# Designing a Minibinder Against a LysR Family Transcriptional Regulator

The surface covered here is a mostly helical patch of the target, with an apolar middle and charged residues around it. The target is a LysR family transcriptional regulator from Alphaproteobacteria, and the sequence shown may be one domain of it. LysR proteins typically bind DNA through a helix-turn-helix domain near the N-terminus.

The binder is a 69-residue minibinder. All structures and binding effects below are computed predictions; nothing here has been measured.

Target sequence: MLQHRQLEAFNAVMISGSTVRAAELMGVTQPAVSRLIAELEAAVRFGLFDRVRGRLVPTPEGKLFHREVEASFVGLDRLQNAAASIRDYGTGSIRIASLAAAGTVIVP

Starting binder sequence: SAYYFMPIKVNGKSYLLLVKFDEKKKTIKVIFKKGDEDKSYTITKTYKNPKDKEKALEEILKEVRKILQ

Structure prediction before any mutation:
């Protein structure tokens, strides 16, 4: 079963280029990011990265899978927006809703 | 520190941005890639008051779209 946190770690590594930097951006440890990636590779049953001189380099399968992950995050974003719209309609009052934080962390 | 992934579309192509907020430093950082290249782009803005967060993010997104154009 694919887990959202695994996909976030994968996105962060693909975008930032390293597990160390991804960990920094996510506010977790580098071993936690590496574990999430290893779990995701086990779940999809193909490698997402190769190791080249200690660097993680995306595999062709990883690049293809990342396109699908990006599409799923577009879908999630649409759901979050739809939920906000339904909430405003369901209250029966005019409210100016602030933009809600997306993803796994609440923006203070 | 808070983060989220923001999908955007530029010229019909979808991109996924990592947006990170640092409340202590009052900074917004956006990290993204232009394509399959190794290079990551990072744009950072600071803001003075919490009410200016949205404006700062808007300014970053303008620069992101310019780079991706």
């Amino acid at each position: 079963m694919l887990q959202h946190r695994q996909l976030e770690a994968f996105n962060a590594v693909m975008i930032s280029g390293s597990t160390v930097r991804a960990a920094e951006l996510m506010g977790v440890t580098q071993p936690a990011v590496s574990r999430l990636i290893a779990e995701l590779e086990a779940a999809v049953r193909f490698g997402l990265f190769d190791r080249v001189r200690g660097r993680l380099v995306p595999t062709p399968e990883g690049k293809l899978f990342h396109r699908e992950v990006e599409a799923s995050f577009v879908g999630l974003d649409r759901l979050q927006n739809a939920a906000a719209s339904i909430r405003d309609y369901g209250t029966g009052s005019i409210r100016i809703a602030s933009l809600a934080a997306a993803g796994t962390v609440i923006v203070p | 520190s808070a983060y989220y992934f923001m999908p955007i579309k530029v010229n019909g192509k979808s991109y996924l941005l990592l947006v990170k907020f640092d409340e202590k430093k009052k900074t917004i950082k956006v990290i993204f890639k232009k394509g399959d290249e190794d290079k990551s782009y990072t744009i950072t803005k600071t803001y003075k008051n919490p009410k200016d967060k949205e404006k700062a993010l808007e300014e970053i997104l303008k620069e992101v779209r310019k780079i991706l154009q």

In the starting model, Phe5, Leu16, Leu18 and Ile31 of the binder cover the apolar middle of the site, around the target's Ala12, Ile15, Leu25 and Phe73. Tyr3 and Pro7 extend this contact along strand 1. Lys20, Lys33, Ser40 and Thr42 add hydrogen bonds, and Asp38 forms a salt bridge with the target's Arg55.

Each step makes one or two substitutions in the reference, the best design so far. A variant predicted to be better becomes the new reference; otherwise the reference stays.

## 1. D36E and E37D

Our calculations indicate that D36E with E37D favors complex formation with the target, by a clear margin. Both positions sit in the loop after strand 3, and neither original side chain has a steady contact with the target. In the new model, Glu36 lies against the target's Lys63 and Asp37 forms a salt bridge with it, while Asp38 gives up its salt bridge with Arg55. Opposite charges meeting at Lys63 probably help, though the two substitutions cannot be separated. The pair is carried forward as the new reference.

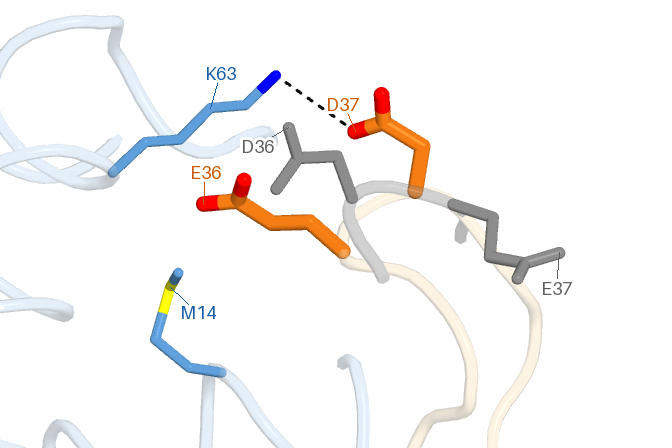
Close-up of D36E and E37D, with the old side chains in gray, the new ones in orange and the target's Met14 and Lys63 in blue. Throughout, dashed lines are the polar contacts of just the one model drawn; the text follows the consensus of the predictions, so the two can differ.

## 2. Y3E

Incorporating Y3E is predicted to reduce affinity by a large amount. Tyr3, on strand 1, hydrogen-bonds to the target's Arg5 and Glu8 and rests against Glu8 and Met26. Glu3 has no reliably predicted position. A likely reason is charge: the new acid would sit close to the target's own Glu8. The reference stays.

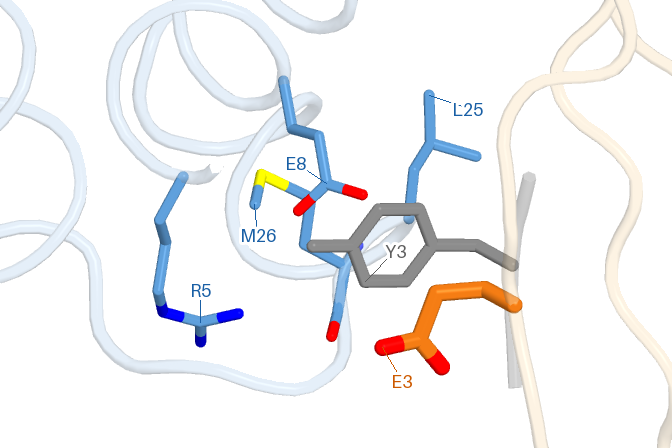
Close-up of Y3E with the target's Arg5, Glu8, Leu25 and Met26.

## 3. F5M

If F5M is introduced into the binder, binding to the target is expected to weaken greatly. Phe5, on strand 1, touches the target's Glu8, Asn11, Ala12, Ile15 and Phe73; Met5 keeps only Phe73. The binder also shifts. Tyr3 exchanges its bonds to Arg5 and Glu8 for one to the backbone of Glu8 and gains contact with Ala12 and Leu25, while Leu16 loses Asn11. Methionine is apolar too, so the missing aromatic ring may be what matters. The reference is unchanged.

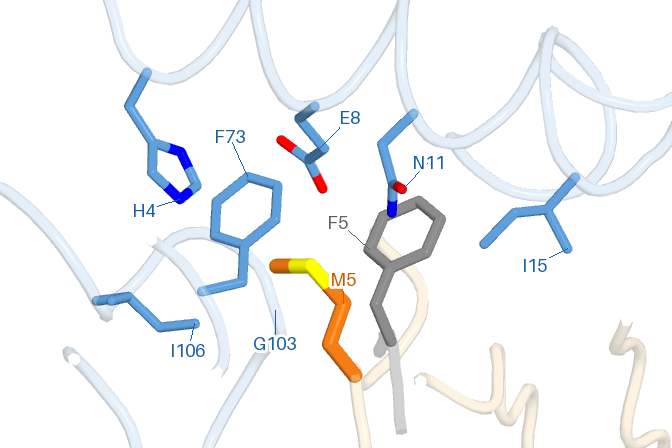
Close-up of F5M with the target's His4, Glu8, Asn11, Ile15, Phe73, Gly103 and Ile106.

## 4. K33Q

Our calculations indicate that K33Q strongly disfavors complex formation with the target. Lys33, in the loop after strand 3, hydrogen-bonds to the backbone of the target's Met14 and lies against Ile15. Gln33 does both as well, and the only listed loss is Leu18's contact with Ile15. These contacts do not account for so large a drop; the loss of lysine's positive charge is one possible factor. The reference stays.

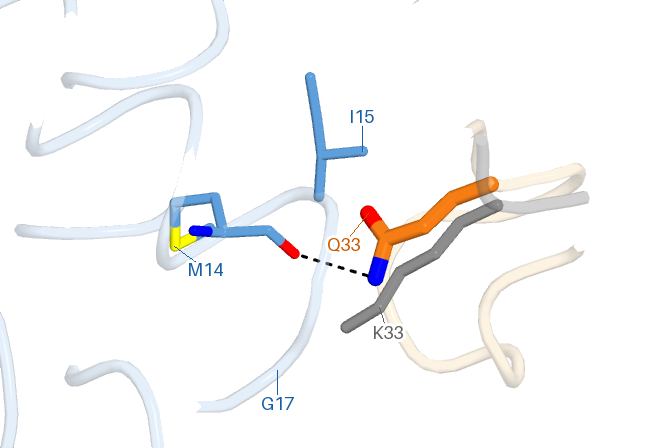
Close-up of K33Q with the target's Met14, Ile15 and Gly17.

## 5. K20L

Incorporating K20L is predicted to reduce affinity severely. Lys20, on strand 2, hydrogen-bonds to the backbone of the target's Glu24 and Leu25 and also rests against Leu25. Leu20 keeps only that last contact. The binder shifts as well, so that Leu16 loses Ile15 and Leu18 loses both Ala12 and Ile15. Because the shift and the missing hydrogen bonds arrive together, the contacts do not show which matters more. The reference is kept.

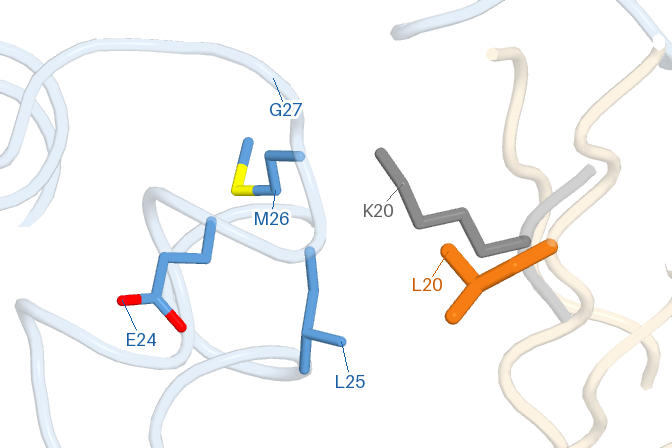
Close-up of K20L with the target's Glu24, Leu25, Met26 and Gly27.

## 6. K20D and D37A

If K20D and D37A are introduced into the binder together, binding to the target is expected to weaken greatly. Lys20's hydrogen bonds to the backbone of Glu24 and Leu25 disappear, and Asp20 makes only marginal contact with Leu25. In the loop, Ala37 cannot replace Asp37's salt bridge with the target's Lys63, and Glu36 loses its contact there too. Charge is a plausible common theme, with an acid placed near Glu24 and another removed from near Lys63, but the two effects cannot be divided. The reference stays.

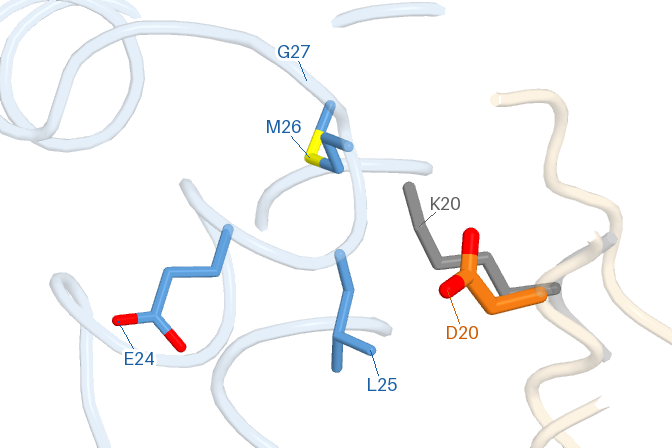
Close-up of K20D with the target's Glu24, Leu25, Met26 and Gly27.

## 7. F5R and K20Y

Our calculations indicate that F5R with K20Y strongly disfavors complex formation with the target. The binder's new Arg5 reaches Phe73 and forms a salt bridge with Asp77, but abandons Glu8, Asn11, Ala12 and Ile15. Tyr20 touches Leu25 without Lys20's hydrogen bonds. The binder shifts: Tyr3 gains Leu25, Met6 gains Gly103 and Lys29 gains a salt bridge with Glu24, while Tyr3 loses the target's Arg5, Pro7 loses Asp77 and Leu16 loses Asn11. A charged side chain probably suits the apolar patch poorly, though K20Y may share the blame. The reference is unchanged.

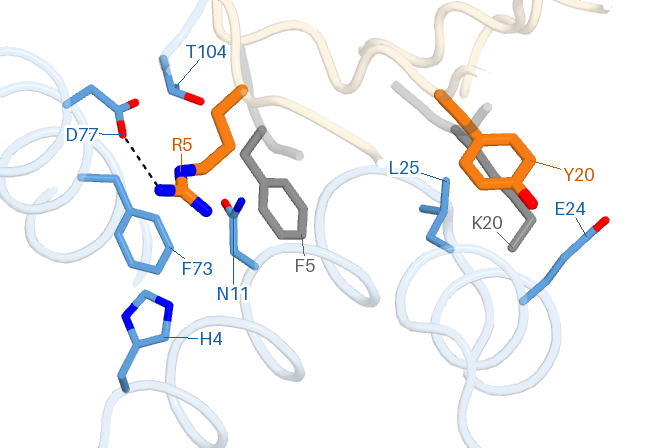
Close-up of F5R and K20Y with the target's His4, Asn11, Glu24, Leu25, Phe73, Asp77 and Thr104.

## 8. K20E

Incorporating K20E is predicted to reduce affinity by a large amount. Glu20 still rests against the target's Leu25, but the hydrogen bonds from Lys20 to the backbone of Glu24 and Leu25 are gone. No other contact change is listed. Repulsion between the new acid and the nearby Glu24 is a reasonable inference. The reference stays.

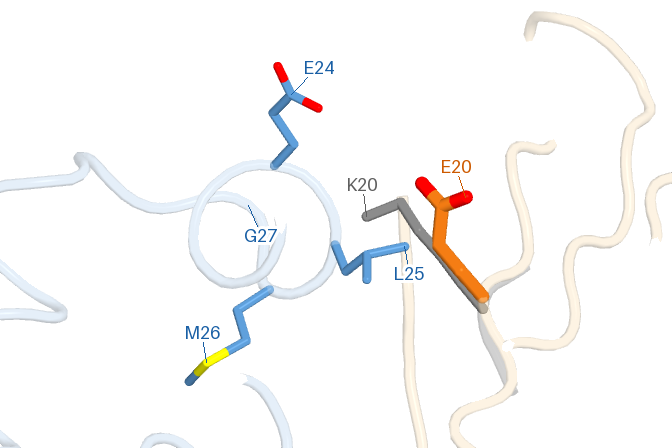
Close-up of K20E with the target's Glu24, Leu25, Met26 and Gly27.

## 9. F5L

If F5L is introduced into the binder, binding to the target is expected to weaken greatly. Phe5 spans Glu8, Asn11, Ala12, Ile15 and Phe73 on the target, whereas the model cannot place Leu5 with confidence. Leucine is apolar but smaller and not aromatic, so it may fill this broad site less well. The reference is kept.

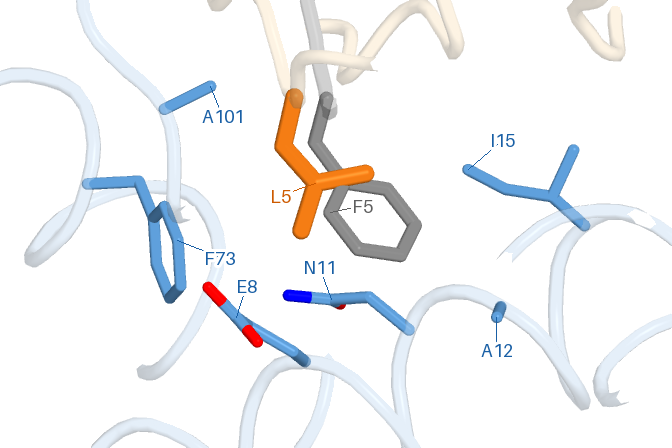
Close-up of F5L with the target's Glu8, Asn11, Ala12, Ile15, Phe73 and Ala101.

## 10. L18F and F32Q

Our calculations indicate that L18F with F32Q strongly disfavors complex formation with the target. Leu18, on strand 2, contacts Ala12, Ile15 and Leu25; Phe18 keeps the last two. Phe32, on strand 3, only grazes Ile15, and Gln32 grazes Ile15 and Glu70. The binder shifts, costing Tyr3 its contacts with Glu8 and Phe5 its contact with Ile15. Pro7 gains Phe73 and Ser14 gains Glu70, but Lys9 moves close to the like-charged Arg78. Phenylalanine may be too large for leucine's place, although F32Q could also contribute. The reference stays.

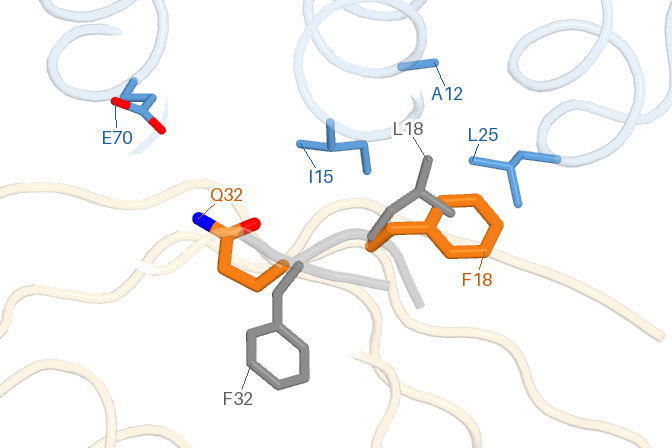
Close-up of L18F and F32Q with the target's Ala12, Ile15, Leu25 and Glu70.

## 11. P7F and L18E

Incorporating P7F and L18E together is predicted to reduce affinity by a large amount. Pro7, on strand 1, lies against the target's Val74 and Asp77, and Leu18 covers Ala12, Ile15 and Leu25. Neither replacement has a trustworthy predicted position. An acid facing that apolar trio is probably unfavorable, but the pair does not reveal how much P7F adds. The reference is unchanged.

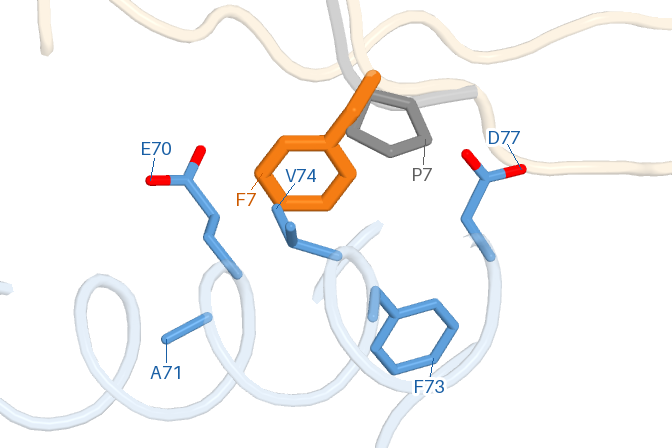
Close-up of P7F laid onto the earlier design's pose, with the target's Glu70, Ala71, Phe73, Val74 and Asp77.

## 12. L16A and E36L

If L16A and E36L are introduced into the binder, binding to the target is expected to weaken greatly. Leu16, on strand 2, contacts Asn11, Ile15 and Glu70. Ala16 touches Glu70 and Phe73, and its backbone hydrogen-bonds to Glu70. Leu36 keeps Lys63 and adds Met14. With a shift of the binder, Pro7 gains Phe73, but Phe5 loses Ile15 and Leu18 loses Ala12 and Ile15. Alanine's smaller apolar surface may be part of the cause; E36L, which removes a negative charge, may be another. The reference stays.

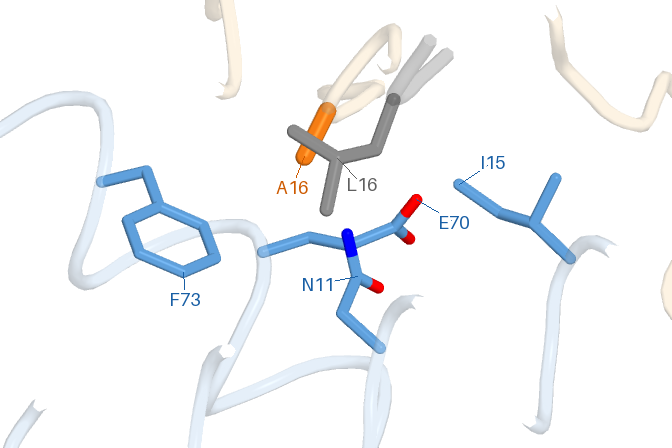
Close-up of L16A with the target's Asn11, Ile15, Glu70 and Phe73.

## 13. K20A

Our calculations indicate that K20A favors complex formation with the target, by a clear margin. Ala20 gives up the hydrogen bonds to the backbone of Glu24 and Leu25 but still rests against Leu25. Lys9 now lies near the like-charged Arg78, which should not help. The contacts alone do not explain the gain; perhaps a small, uncharged side chain simply suits this spot better. K20A is carried forward, and the design containing it is the new reference.

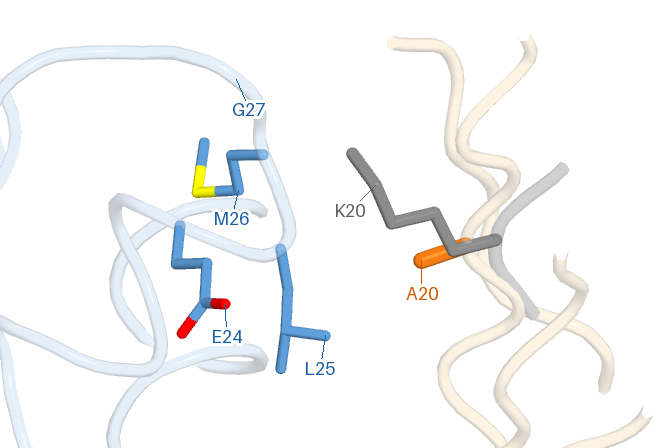
Close-up of K20A with the target's Glu24, Leu25, Met26 and Gly27.

## 14. P7Y and L16G

Incorporating P7Y and L16G together is predicted to reduce affinity, clearly though not drastically. Tyr7 hydrogen-bonds to the target's Asn11 and touches Glu70, Phe73 and Val74, giving up Asp77. Gly16 has only faint contact with Ile15 and Glu70. Ile31 and Ser40 each gain a contact with the target's Ser16, Lys9 moves away from Arg78, and Lys33 loses Ile15. Glycine has no side chain to replace leucine's apolar cover, which may outweigh the gains. The reference stays.

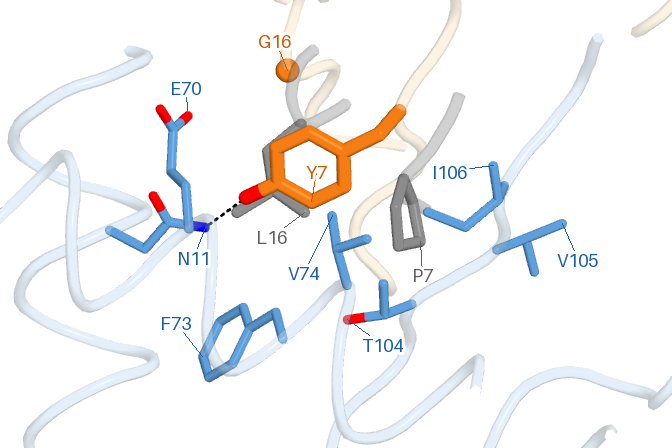
Close-up of P7Y and L16G with the target's Asn11, Glu70, Phe73, Val74, Thr104, Val105 and Ile106.

## 15. A20L and K33L

If A20L and K33L are introduced into the binder, binding to the target is expected to weaken greatly. Ala20 rests against Leu25, and Lys33 bonds to the backbone of Met14 while touching Ile15. Neither new leucine is placed with confidence. Leucine's side chain cannot form the hydrogen bond that Lys33 makes, a likely cost, but A20L may matter as well. The reference is kept.

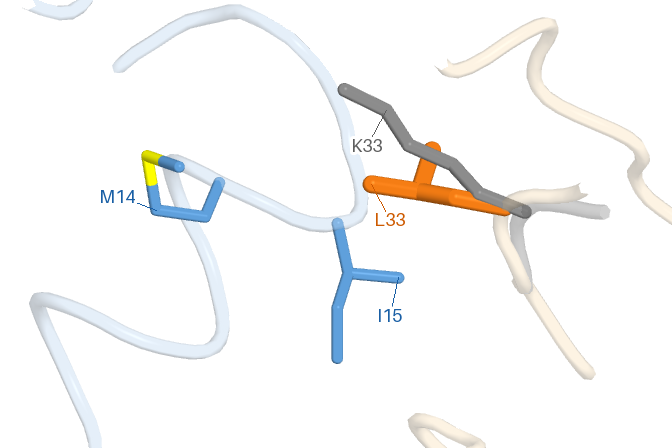
Close-up of K33L laid onto the earlier design's pose, with the target's Met14 and Ile15.

## 16. K29T

Our calculations indicate that K29T is roughly neutral toward complex formation with the target. Lys29, on strand 3, lies at the edge of the contact, just brushing Glu24 and Leu25. Thr29 settles against Leu25, while Leu18 loses Ile15 and Thr42 loses its hydrogen bond to Arg21. The small gain and the losses may roughly cancel. With no improvement, the reference stays.

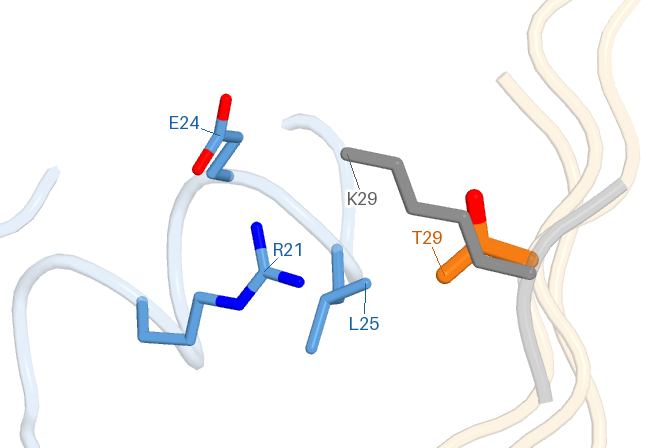
Close-up of K29T with the target's Arg21, Glu24 and Leu25.

## 17. Y3Q and L18D

Incorporating Y3Q and L18D together is predicted to reduce affinity severely. Tyr3 bonds to Arg5 and Glu8 and covers Met26; Leu18 covers Ala12, Ile15 and Leu25. Neither Gln3 nor Asp18 has a dependable modelled position. A charged Asp18 against apolar neighbors is a probable problem, but Y3Q cannot be cleared. The reference is unchanged.

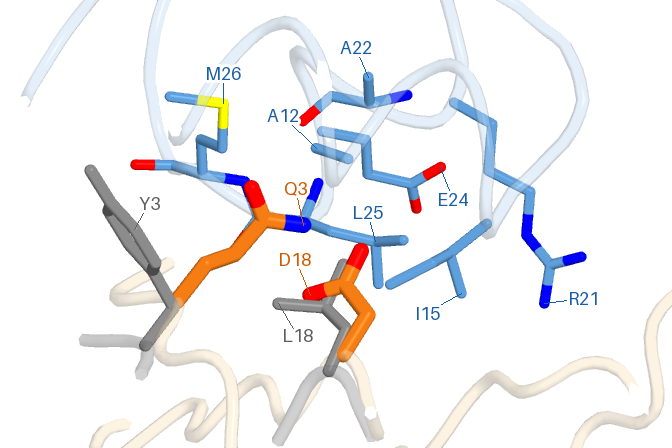
Close-up of Y3Q and L18D laid onto the earlier design's pose, with the target's Ala12, Ile15, Arg21, Ala22, Glu24, Leu25 and Met26.

## 18. P7Y and L16A

If P7Y and L16A are introduced into the binder, binding to the target is expected to weaken greatly. Tyr7 bonds to Asn11 and touches Glu70 and Val74, but Ala16 keeps only Ile15. Lys29 gains a salt bridge with Glu24 and contact with Leu25, Ile31 gains the target's Ser16, and Lys9 leaves Arg78. Against this, Lys33 loses Ile15 and Thr42 loses Arg21. The new polar contacts evidently do not compensate in the prediction, perhaps because alanine offers less apolar surface than leucine. The reference stays.

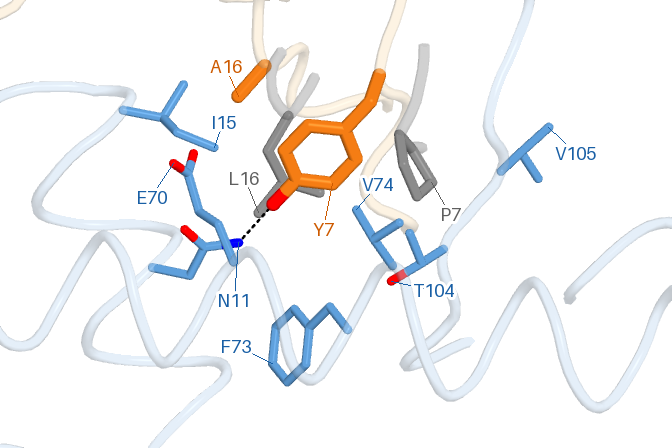
Close-up of P7Y and L16A with the target's Asn11, Ile15, Glu70, Phe73, Val74, Thr104 and Val105.

## 19. P7Y

Our calculations indicate that P7Y strongly disfavors complex formation with the target. This time Tyr7 touches only Val74, losing Pro7's contact with Asp77 and making no hydrogen bond to Asn11. Phe5 loses Ala12, Leu16 loses Asn11, and Lys9 moves away from Arg78. Tyrosine's greater bulk may disturb its neighbors. Since P7Y stands alone here, the predicted harm is its own. The reference stays.

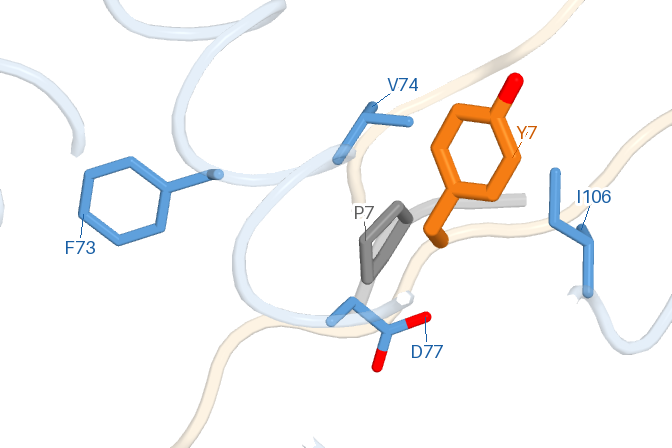
Close-up of P7Y with the target's Phe73, Val74, Asp77 and Ile106.

## The best design

The best design is the reference set by K20A, which also carries D36E and E37D. It is predicted to bind far better than the starting design, and its modelled interface is confident.

Final binder sequence: SAYYFMPIKVNGKSYLLLVAFDEKKKTIKVIFKKGEDDKSYTITKTYKNPKDKEKALEEILKEVRKILQ

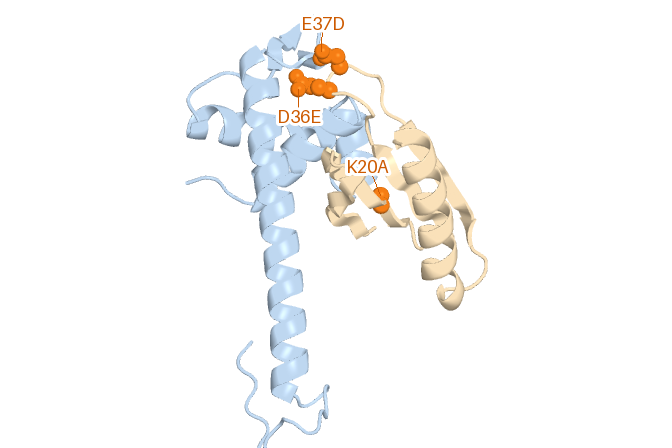
The whole final complex, with the target in pale blue, the binder in pale orange and the side chains that differ from the start as orange spheres.

## What this target wants from a binder

The predictions favor an apolar center with selected polar contacts around it. Position 5 wants phenylalanine: leucine and methionine each fail alone, and arginine fails alongside K20Y. Position 3 favors tyrosine, which combines a ring with hydrogen bonds to Arg5 and Glu8; glutamate there is costly. Position 7 favors compact proline over tyrosine.

Leucine looks best at positions 16 and 18, against Asn11, Ile15 and Glu70 and against Ala12, Ile15 and Leu25. That advice is less certain, because every replacement there was tried with a partner.

Position 20, beside Glu24 and Leu25, favors small, uncharged alanine. Leucine and glutamate are each predicted to be much worse than lysine, so neither added bulk nor negative charge is advisable. Position 33 favors lysine, even over a glutamine that keeps its contacts. Near Lys63, the predictions favor acids, with glutamate at 36 and aspartate at 37, though only as a pair. Position 29 tolerates threonine. Ile31, Ser40 and Thr42 also contribute contacts but were never varied.

Above all, avoid trading apolar cover for a new polar contact: Arg5 in the binder gains a salt bridge, and Tyr7 can gain a hydrogen bond, yet the designs containing them are still predicted to be weaker.